User: A glutamine on a target loop meets both chains of my starting antibody Fv. The target is a type II toxin-antitoxin system HicA family toxin from Candidatus Daviesbacteria.

Target: MPKIYTPKQVLSKFKKLGFVEDRQSGSHKILFHPQTQARAVIPVHIKELPKGTFAAILRESKITKKEFERV

Starting design: VH: QVQLVQSGAEVKKPGSSVKVSCKASGGSISNVITSWVRQAPGQGLEWMGGIDPILGVVNYAQKFQGRVTITADESTSTAYMELSSLRSEDTAVYYCARGDEKSENHYLYFGVWGQGTLVTVSS VL: AIRMTQSPSSVSASVGDRVTITCRASQGIKKRLAWYQQKPGRAPKLLISTASTLQSGVPSRFSGGGSGRGFTLTISSLQLEDFATYYCQQSQSKVRTFGQGTKVEIK

Predicted complex (target, then binder):
Amino acid sequence: MPKIYTPKQVLSKFKKLGFVEDRQSGSHKILFHPQTQARAVIPVHIKELPKGTFAAILRESKITKKEFERV
Amino acid sequence: QVQLVQSGAEVKKPGSSVKVSCKASGGSISNVITSWVRQAPGQGLEWMGGIDPILGVVNYAQKFQGRVTITADESTSTAYMELSSLRSEDTAVYYCARGDEKSENHYLYFGVWGQGTLVTVSS
Amino acid sequence: AIRMTQSPSSVSASVGDRVTITCRASQGIKKRLAWYQQKPGRAPKLLISTASTLQSGVPSRFSGGGSGRGFTLTISSLQLEDFATYYCQQSQSKVRTFGQGTKVEIK
Repeated sequence: MPKIYTPKQVLSKFKKLGFVEDRQSGSHKILFHPQTQARAVIPVHIKELPKGTFAAILRESKITKKEFERV
Repeated sequence: QVQLVQSGAEVKKPGSSVKVSCKASGGSISNVITSWVRQAPGQGLEWMGGIDPILGVVNYAQKFQGRVTITADESTSTAYMELSSLRSEDTAVYYCARGDEKSENHYLYFGVWGQGTLVTVSS
Repeated sequence: AIRMTQSPSSVSASVGDRVTITCRASQGIKKRLAWYQQKPGRAPKLLISTASTLQSGVPSRFSGGGSGRGFTLTISSLQLEDFATYYCQQSQSKVRTFGQGTKVEIK
């Protein structure tokens, strides 16, 4: 399993999980899921997401690591 | 590309239930939301609900809440819609529909449709 | 639920006419709107997604526009195969809704 993800990788996987872009707020893209209404806030102006930031994205979006890695 | 093939037409009595299947051929149902849309004779399109199999989320239109159950079997690439307590006004063509995985925002829009299943409810 | 109201309910037109169909949402839906074409006895066909994005294989005489609450579908030069019923559909909320439909008939 990859230990470190880029913003582009996270965005791609979240779109495959059904998240759509809502807006960009400065250095962050804001996604939501039409059926769950969950939100994902993804920093886009960094090369790699710190592990804590990635964990927080999964937690807020209500996506498990297992679900994320299925796509 | 992916094709949705639905089960055949059914004639039902009031008070009974119907379960319609929708098999995805040439693709998986895992990375899409599969929705059910019905159309009564001479009437418009009516969204009933949809399922996301990966997240295990199902949403229903309020009108059908409590009477409709939408499920999916990823191993057979088949979605199901079961409508209970049938009434004559439930006579309609029932479609399954989903996004085309190659399209942007395919979770929002219905690029792929089944052929429709006529359900007739009469005594 | 977000209500979608189409106008007109029907239009009689001749080949070559320009036809415009409108769709209004009861609340803002950004550009999360699709247009479908349906011929009798057939499943609907997606024409336009995201208010204005033409789907592959759809003739360029079809175009869409709008955002927020007001949207249009335009057929610039109506052809025989375009006589059908057209529906808009919003995807802003988890509960999808369709407009009531607009029937385009031969004059």

Expert: The structures and effects I describe are a model's predictions, plausible but unverified by measurement. Numbering is sequential along each chain. Binder residues carry VH or VL, and unprefixed residues are the target's. Each candidate mutates the working design, the best so far.

User: Is VH N59->T + VL R32->N + VL R96->E neutral for binding? VL R32, in CDR-L1, salt-bridges D22, hydrogen-bonds to the E21 backbone and rests against F32. VH N59 grazes Q35, and VL R96 grazes P34.

Expert: No, it is predicted to be detrimental. No reliable pose emerges, but shortening VL R32 may cost its hold on D22 and F32.

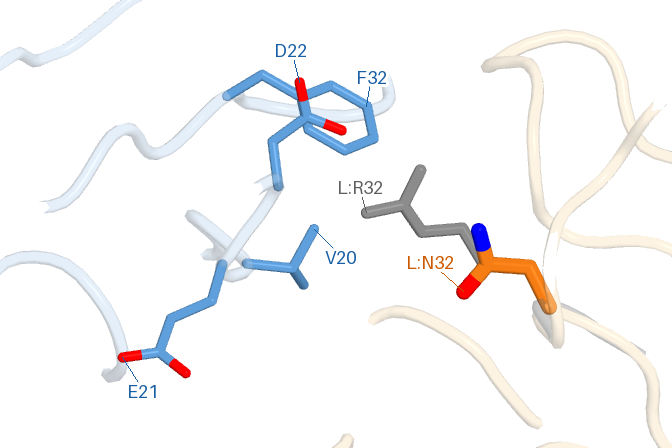
VL R32->N overlaid on the earlier pose near E21, D22 and F32, with the old side chain gray, the new orange and the target blue. Here and below, any dashes link polar atoms that lie close in one sampled model; the text counts only contacts that most of the models share.

User: Does VH L55->P + VH V57->L + VH Y107->L weaken or strengthen the grip? In CDR-H2, VH L55 contacts H33, I63 and E67, and VH V57 contacts Q35 and T36. CDR-H3's VH Y107 meets G18 and hydrogen-bonds to the K16 backbone.

Expert: It weakens the predicted grip. The pose is uncertain, though proline could distort CDR-H2.

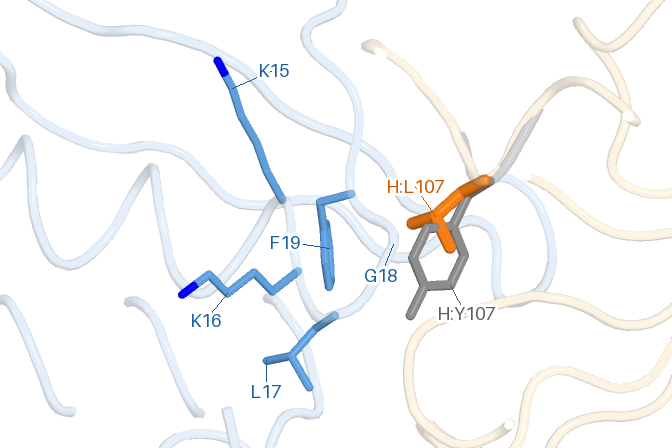
VH Y107->L overlaid on the earlier pose near K16 and G18.

User: Does VH S30->T + VH Y107->P + VL R32->Y reduce affinity? This changes the partners of K16 and D22 again, while VH S30 has no stable contact.

Expert: No, predicted affinity rises greatly, making this the working design. VH P107 packs against V20, as VH N105 now does. VL Y32 hydrogen-bonds to D22 and lies against F32, while VH T30 stays unengaged. The rings probably suit these hydrophobic strand residues, although no mutation is isolated.

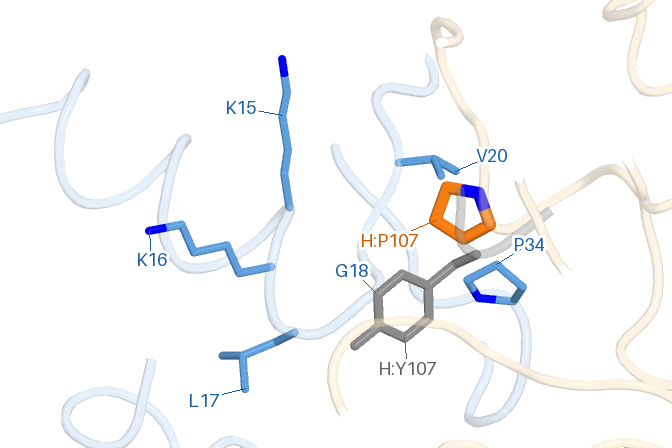
VH Y107->P near K16, G18 and V20.

User: VH N31, in CDR-H1, brushes K16. Following VH N31->P, how does binding compare?

Expert: It is predicted to be comparable, so the working design stays. Proline also just brushes K16, suggesting this contact contributes little.

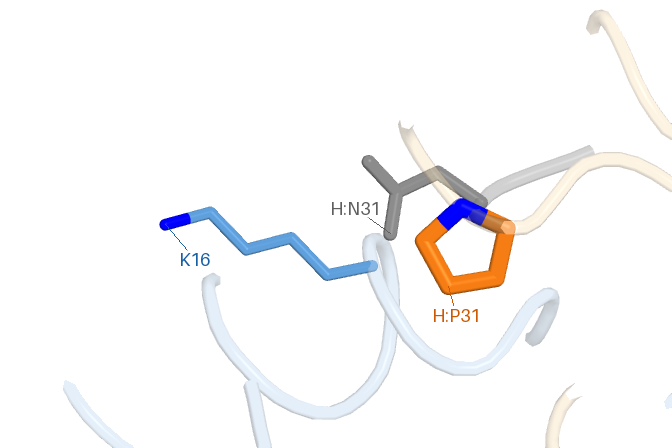
VH N31->P beside K16.

User: Would swapping to VH V57->I + VH V58->I + VL K31->R improve our hit? VH V57 contacts Q35 and T36, VH V58 has no stable partner, and VL K31 hydrogen-bonds to the D22 backbone.

Expert: No, a large setback is predicted. VH I57 keeps its partners and VH I58 gains none, but VL R31 loses the bond and VH D52 stops packing against H33. Those losses may contribute.

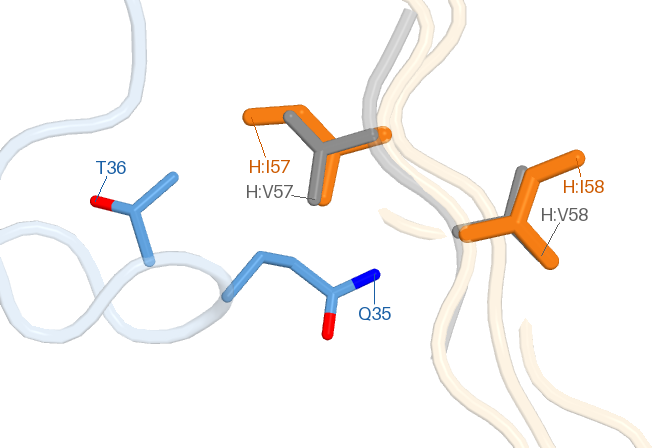
VH V57->I + VH V58->I near Q35 and T36.

User: Any binding benefit from VH N31->L + VH V58->I + VH L108->V? The first two are peripheral, while CDR-H3's VH L108 covers V20, F32 and P34.

Expert: None, it is a major predicted liability. VH V108 loses F32, the other two make only glancing contacts, and packing shifts elsewhere. Valine may be too short to span this hydrophobic patch.

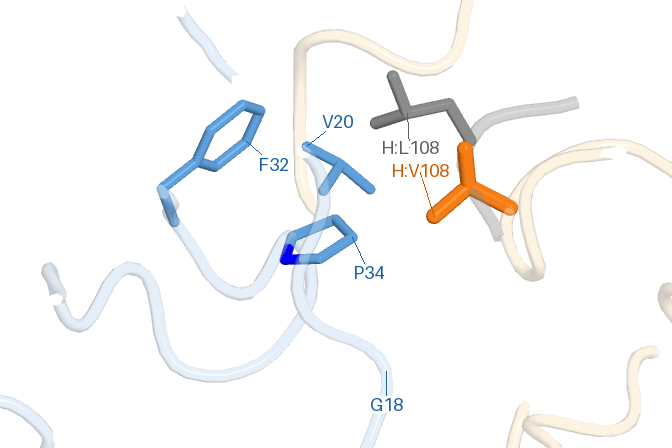
VH L108->V near V20, F32 and P34.

User: Is VH L108->M + VL S93->T + VL K94->Y neutral? Besides that leucine, it changes CDR-L3, where VL S93 skims P34 and Q37, and VL K94 lies against Q35 and Q37.

Expert: No, it is modelled as strongly detrimental. Without a dependable pose, contacts cannot explain why.

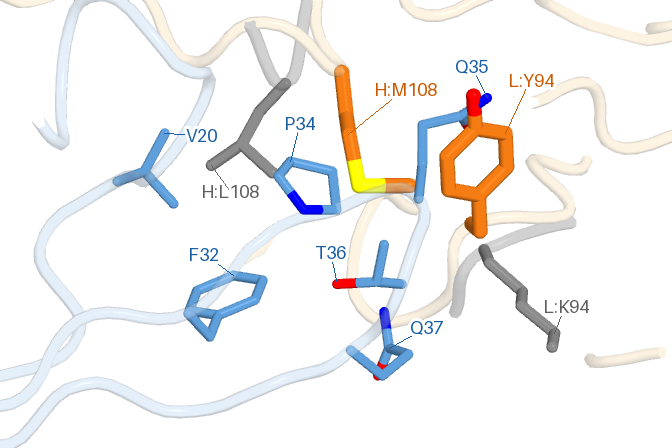
VH L108->M + VL K94->Y overlaid on the earlier pose near F32, P34 and Q37.

User: Does VH N59->D + VL K30->L + VL K94->R loosen or tighten the grip? VH N59 hydrogen-bonds to Q35, VL K30 salt-bridges D22 near the like-charged R23, and VL K94 contacts Q35 and Q37.

Expert: It loosens the predicted grip sharply. The pose is unresolved, but leucine cannot form a salt bridge, which may outweigh any relief from R23 repulsion.

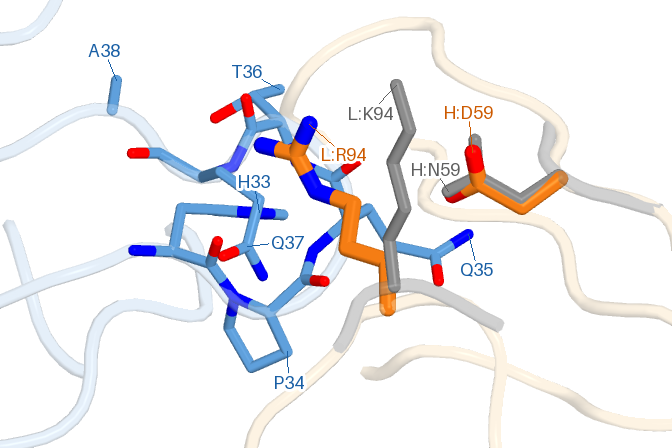
VL K94->R + VH N59->D overlaid on the earlier pose near Q35 and Q37.

User: Does VH L108->Q + VL K31->G + VL S93->M reduce affinity? These residues respectively cover the hydrophobic patch, bond to the D22 backbone, and skim P34 and Q37.

Expert: Yes, computed affinity falls steeply, with no trustworthy pose. Polar glutamine probably suits the patch poorly, and glycine has no side chain to reach D22.

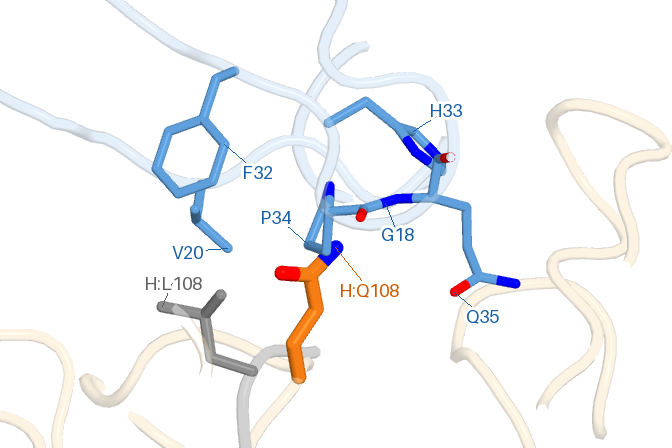
VH L108->Q overlaid on the earlier pose near V20, F32 and P34.

User: VL Y32 bonds to D22 and rests against F32. How does VL Y32->E compare with the working design?

Expert: It is predicted to bind far worse. Its placement is uncertain, but glutamate removes the aromatic ring and probably repels D22.

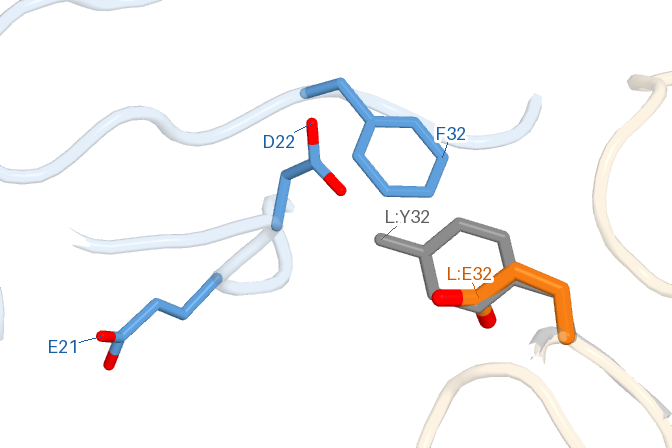
VL Y32->E overlaid on the earlier pose near E21, D22 and F32.

User: Would VH I51->A + VL Q92->E + VL R96->M improve our hit? The old residues only graze Q35, Q37 and P34, respectively.

Expert: No, it is a large predicted setback, without a convincing pose. Such light contacts do not explain it; perhaps these residues support the binder's own loops.

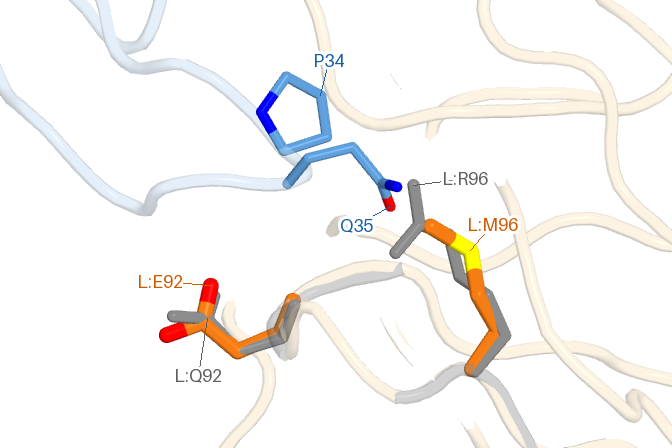
VL Q92->E + VL R96->M overlaid on the earlier pose near P34 and Q35.

User: Any benefit from VH D52->Y + VH N59->S + VL K94->S? CDR-H2's VH D52 hydrogen-bonds to and packs against H33. The others engage Q35, with VL K94 also reaching Q37.

Expert: None, it is a severe predicted liability. VH Y52 bonds to the L17 and G18 backbones, and both serines retain Q35, but VL S94 loses Q37. The VH G50 backbone bond to Q35 also disappears, so the bulky ring may displace that target loop.

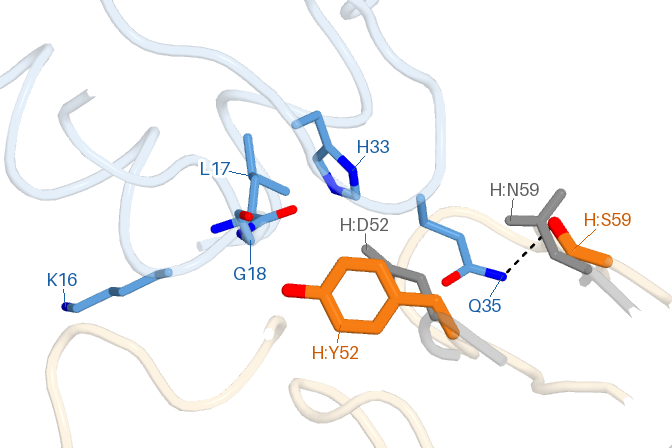
VH D52->Y + VH N59->S near L17, G18, H33 and Q35.

User: Is VH D52->Y + VH L108->M + VL R96->L neutral? The originals meet H33, the hydrophobic patch and, faintly, P34.

Expert: No, it is predicted to be detrimental. Tyrosine bonds to the K16, L17 and G18 backbones, and VH G50 again loses its Q35 bond. VH M108 trades V20 and F32 for Q35, while VL L96 disengages. The new bonds apparently fail to repay those losses.

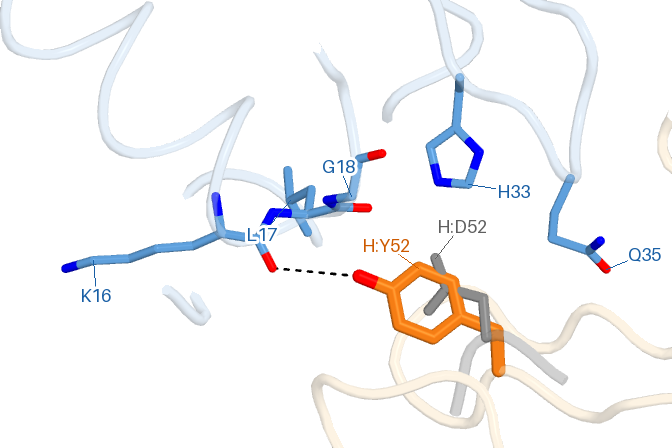
VH D52->Y near K16, L17, G18 and H33.

User: Does VH V57->F, where valine rests against Q35 and T36, weaken or strengthen the grip?

Expert: It weakens the modelled grip. Phenylalanine adds H33 packing, but the hydrogen bonds from VH G50 to Q35 and VH D52 to H33 vanish, as does VH I33 packing against P34. The ring probably crowds the loop.

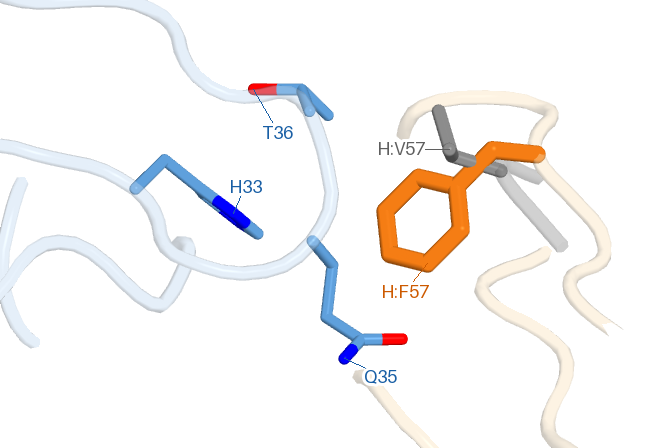
VH V57->F near H33, Q35 and T36.

User: Does VH D52->S reduce affinity? The aspartate bonds to and packs against H33.

Expert: No, it raises predicted affinity and joins the working design. Serine only brushes H33 and Q35, so new contacts do not explain the gain. A small, neutral residue may be cheaper to bury than a carboxylate.

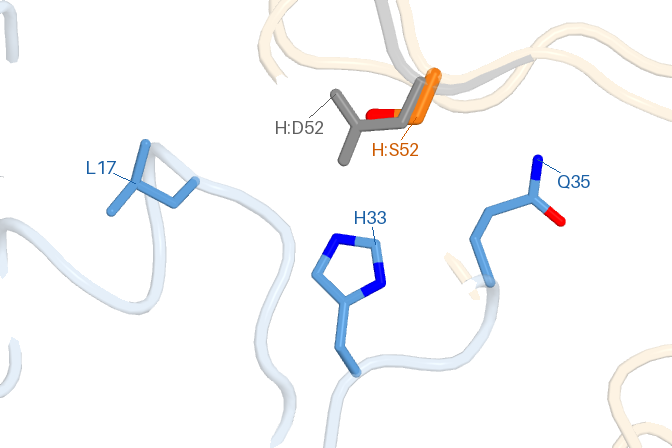
VH D52->S near H33 and Q35.

User: How does VH N31->T + VH T34->V + VL Q92->S compare? In CDR-H1, VH N31 grazes K16 and VH T34 has no stable contact. The VL Q92 backbone now bonds to Q37.

Expert: It is predicted to bind better and becomes the working design. VH T31 brushes K16 and V71, VH V34 stays unengaged, and VL S92 keeps the bond. VL K94 gains T36, hinting at a better loop fit, though no single mutation can take credit.

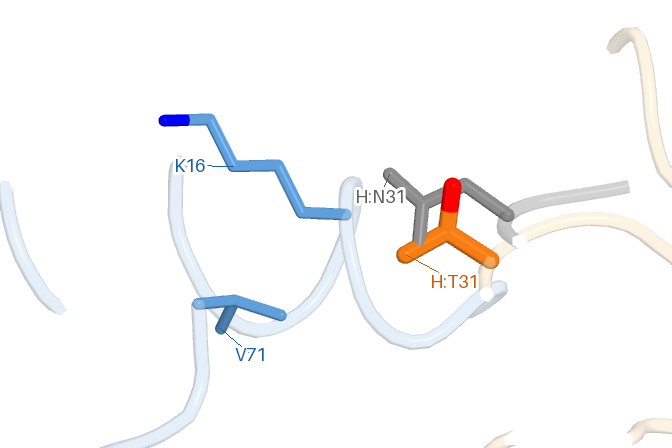
VH N31->T near K16 and V71.

User: Would VH T31->W + VH G50->Q + VH P107->L improve our hit? VH T31 skims K16 and V71, the VH G50 backbone bonds to Q35, and VH P107 now covers G18, V20 and P34.

Expert: No, a large setback is predicted. Tryptophan packs against K16 and V71, but VH Q50 meets Q35 without the backbone bond, and VH L107 keeps only G18. Crowding at Q35 and poorer coverage of the patch are plausible causes.

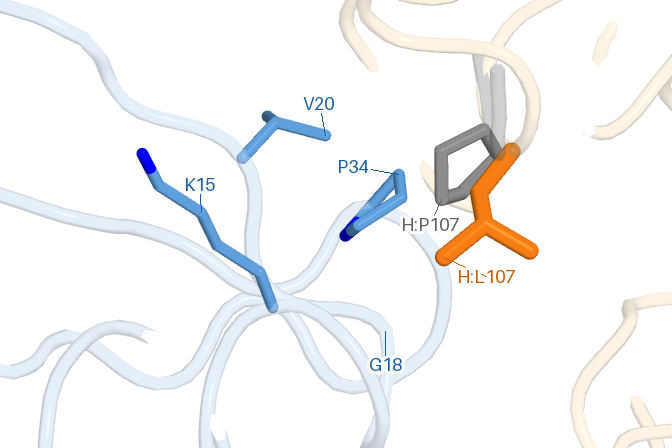
VH P107->L near G18, V20 and P34.

User: Which design comes out best?

Expert: The one carrying VH S30->T + VH N31->T + VH T34->V + VH D52->S + VH Y107->P + VL R32->Y + VL Q92->S. It has a confidently modelled interface and is predicted to bind far better than the start.

Final design: VH: QVQLVQSGAEVKKPGSSVKVSCKASGGSITTVIVSWVRQAPGQGLEWMGGISPILGVVNYAQKFQGRVTITADESTSTAYMELSSLRSEDTAVYYCARGDEKSENHPLYFGVWGQGTLVTVSS VL: AIRMTQSPSSVSASVGDRVTITCRASQGIKKYLAWYQQKPGRAPKLLISTASTLQSGVPSRFSGGGSGRGFTLTISSLQLEDFATYYCQQSSSKVRTFGQGTKVEIK

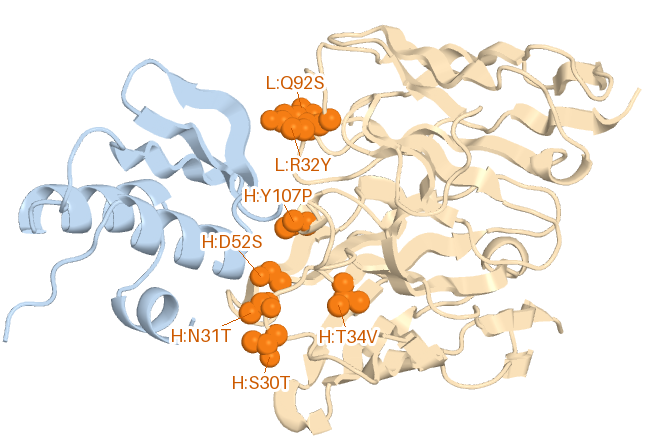
The final complex, with the target pale blue, the binder pale orange and the mutated side chains as orange spheres.

User: What does this target want from a binder?

Expert: The predictions favor a close fit around Q35: glycine at VH 50, small, neutral serine at VH 52 and valine at VH 57, supported by VH I33 and VH N59. For the V20, F32 and P34 patch, they favor nonpolar VH P107 and VH L108, with aromatic VL Y32 linking F32 to D22.

They also favor keeping VH I54 against L17, VH L55 against H33 and I63, VL K94 along T36 and Q37, and the salt bridges from VL K30 to D22 and framework VH E74 to R70, although none is tested alone.

They disfavor an acid at VL 32 and an aromatic ring at VH 57. Less certainly, since the mutations come in groups, they disfavor bulk at VH 50 or VH 52 and any of the tried replacements for VH L108.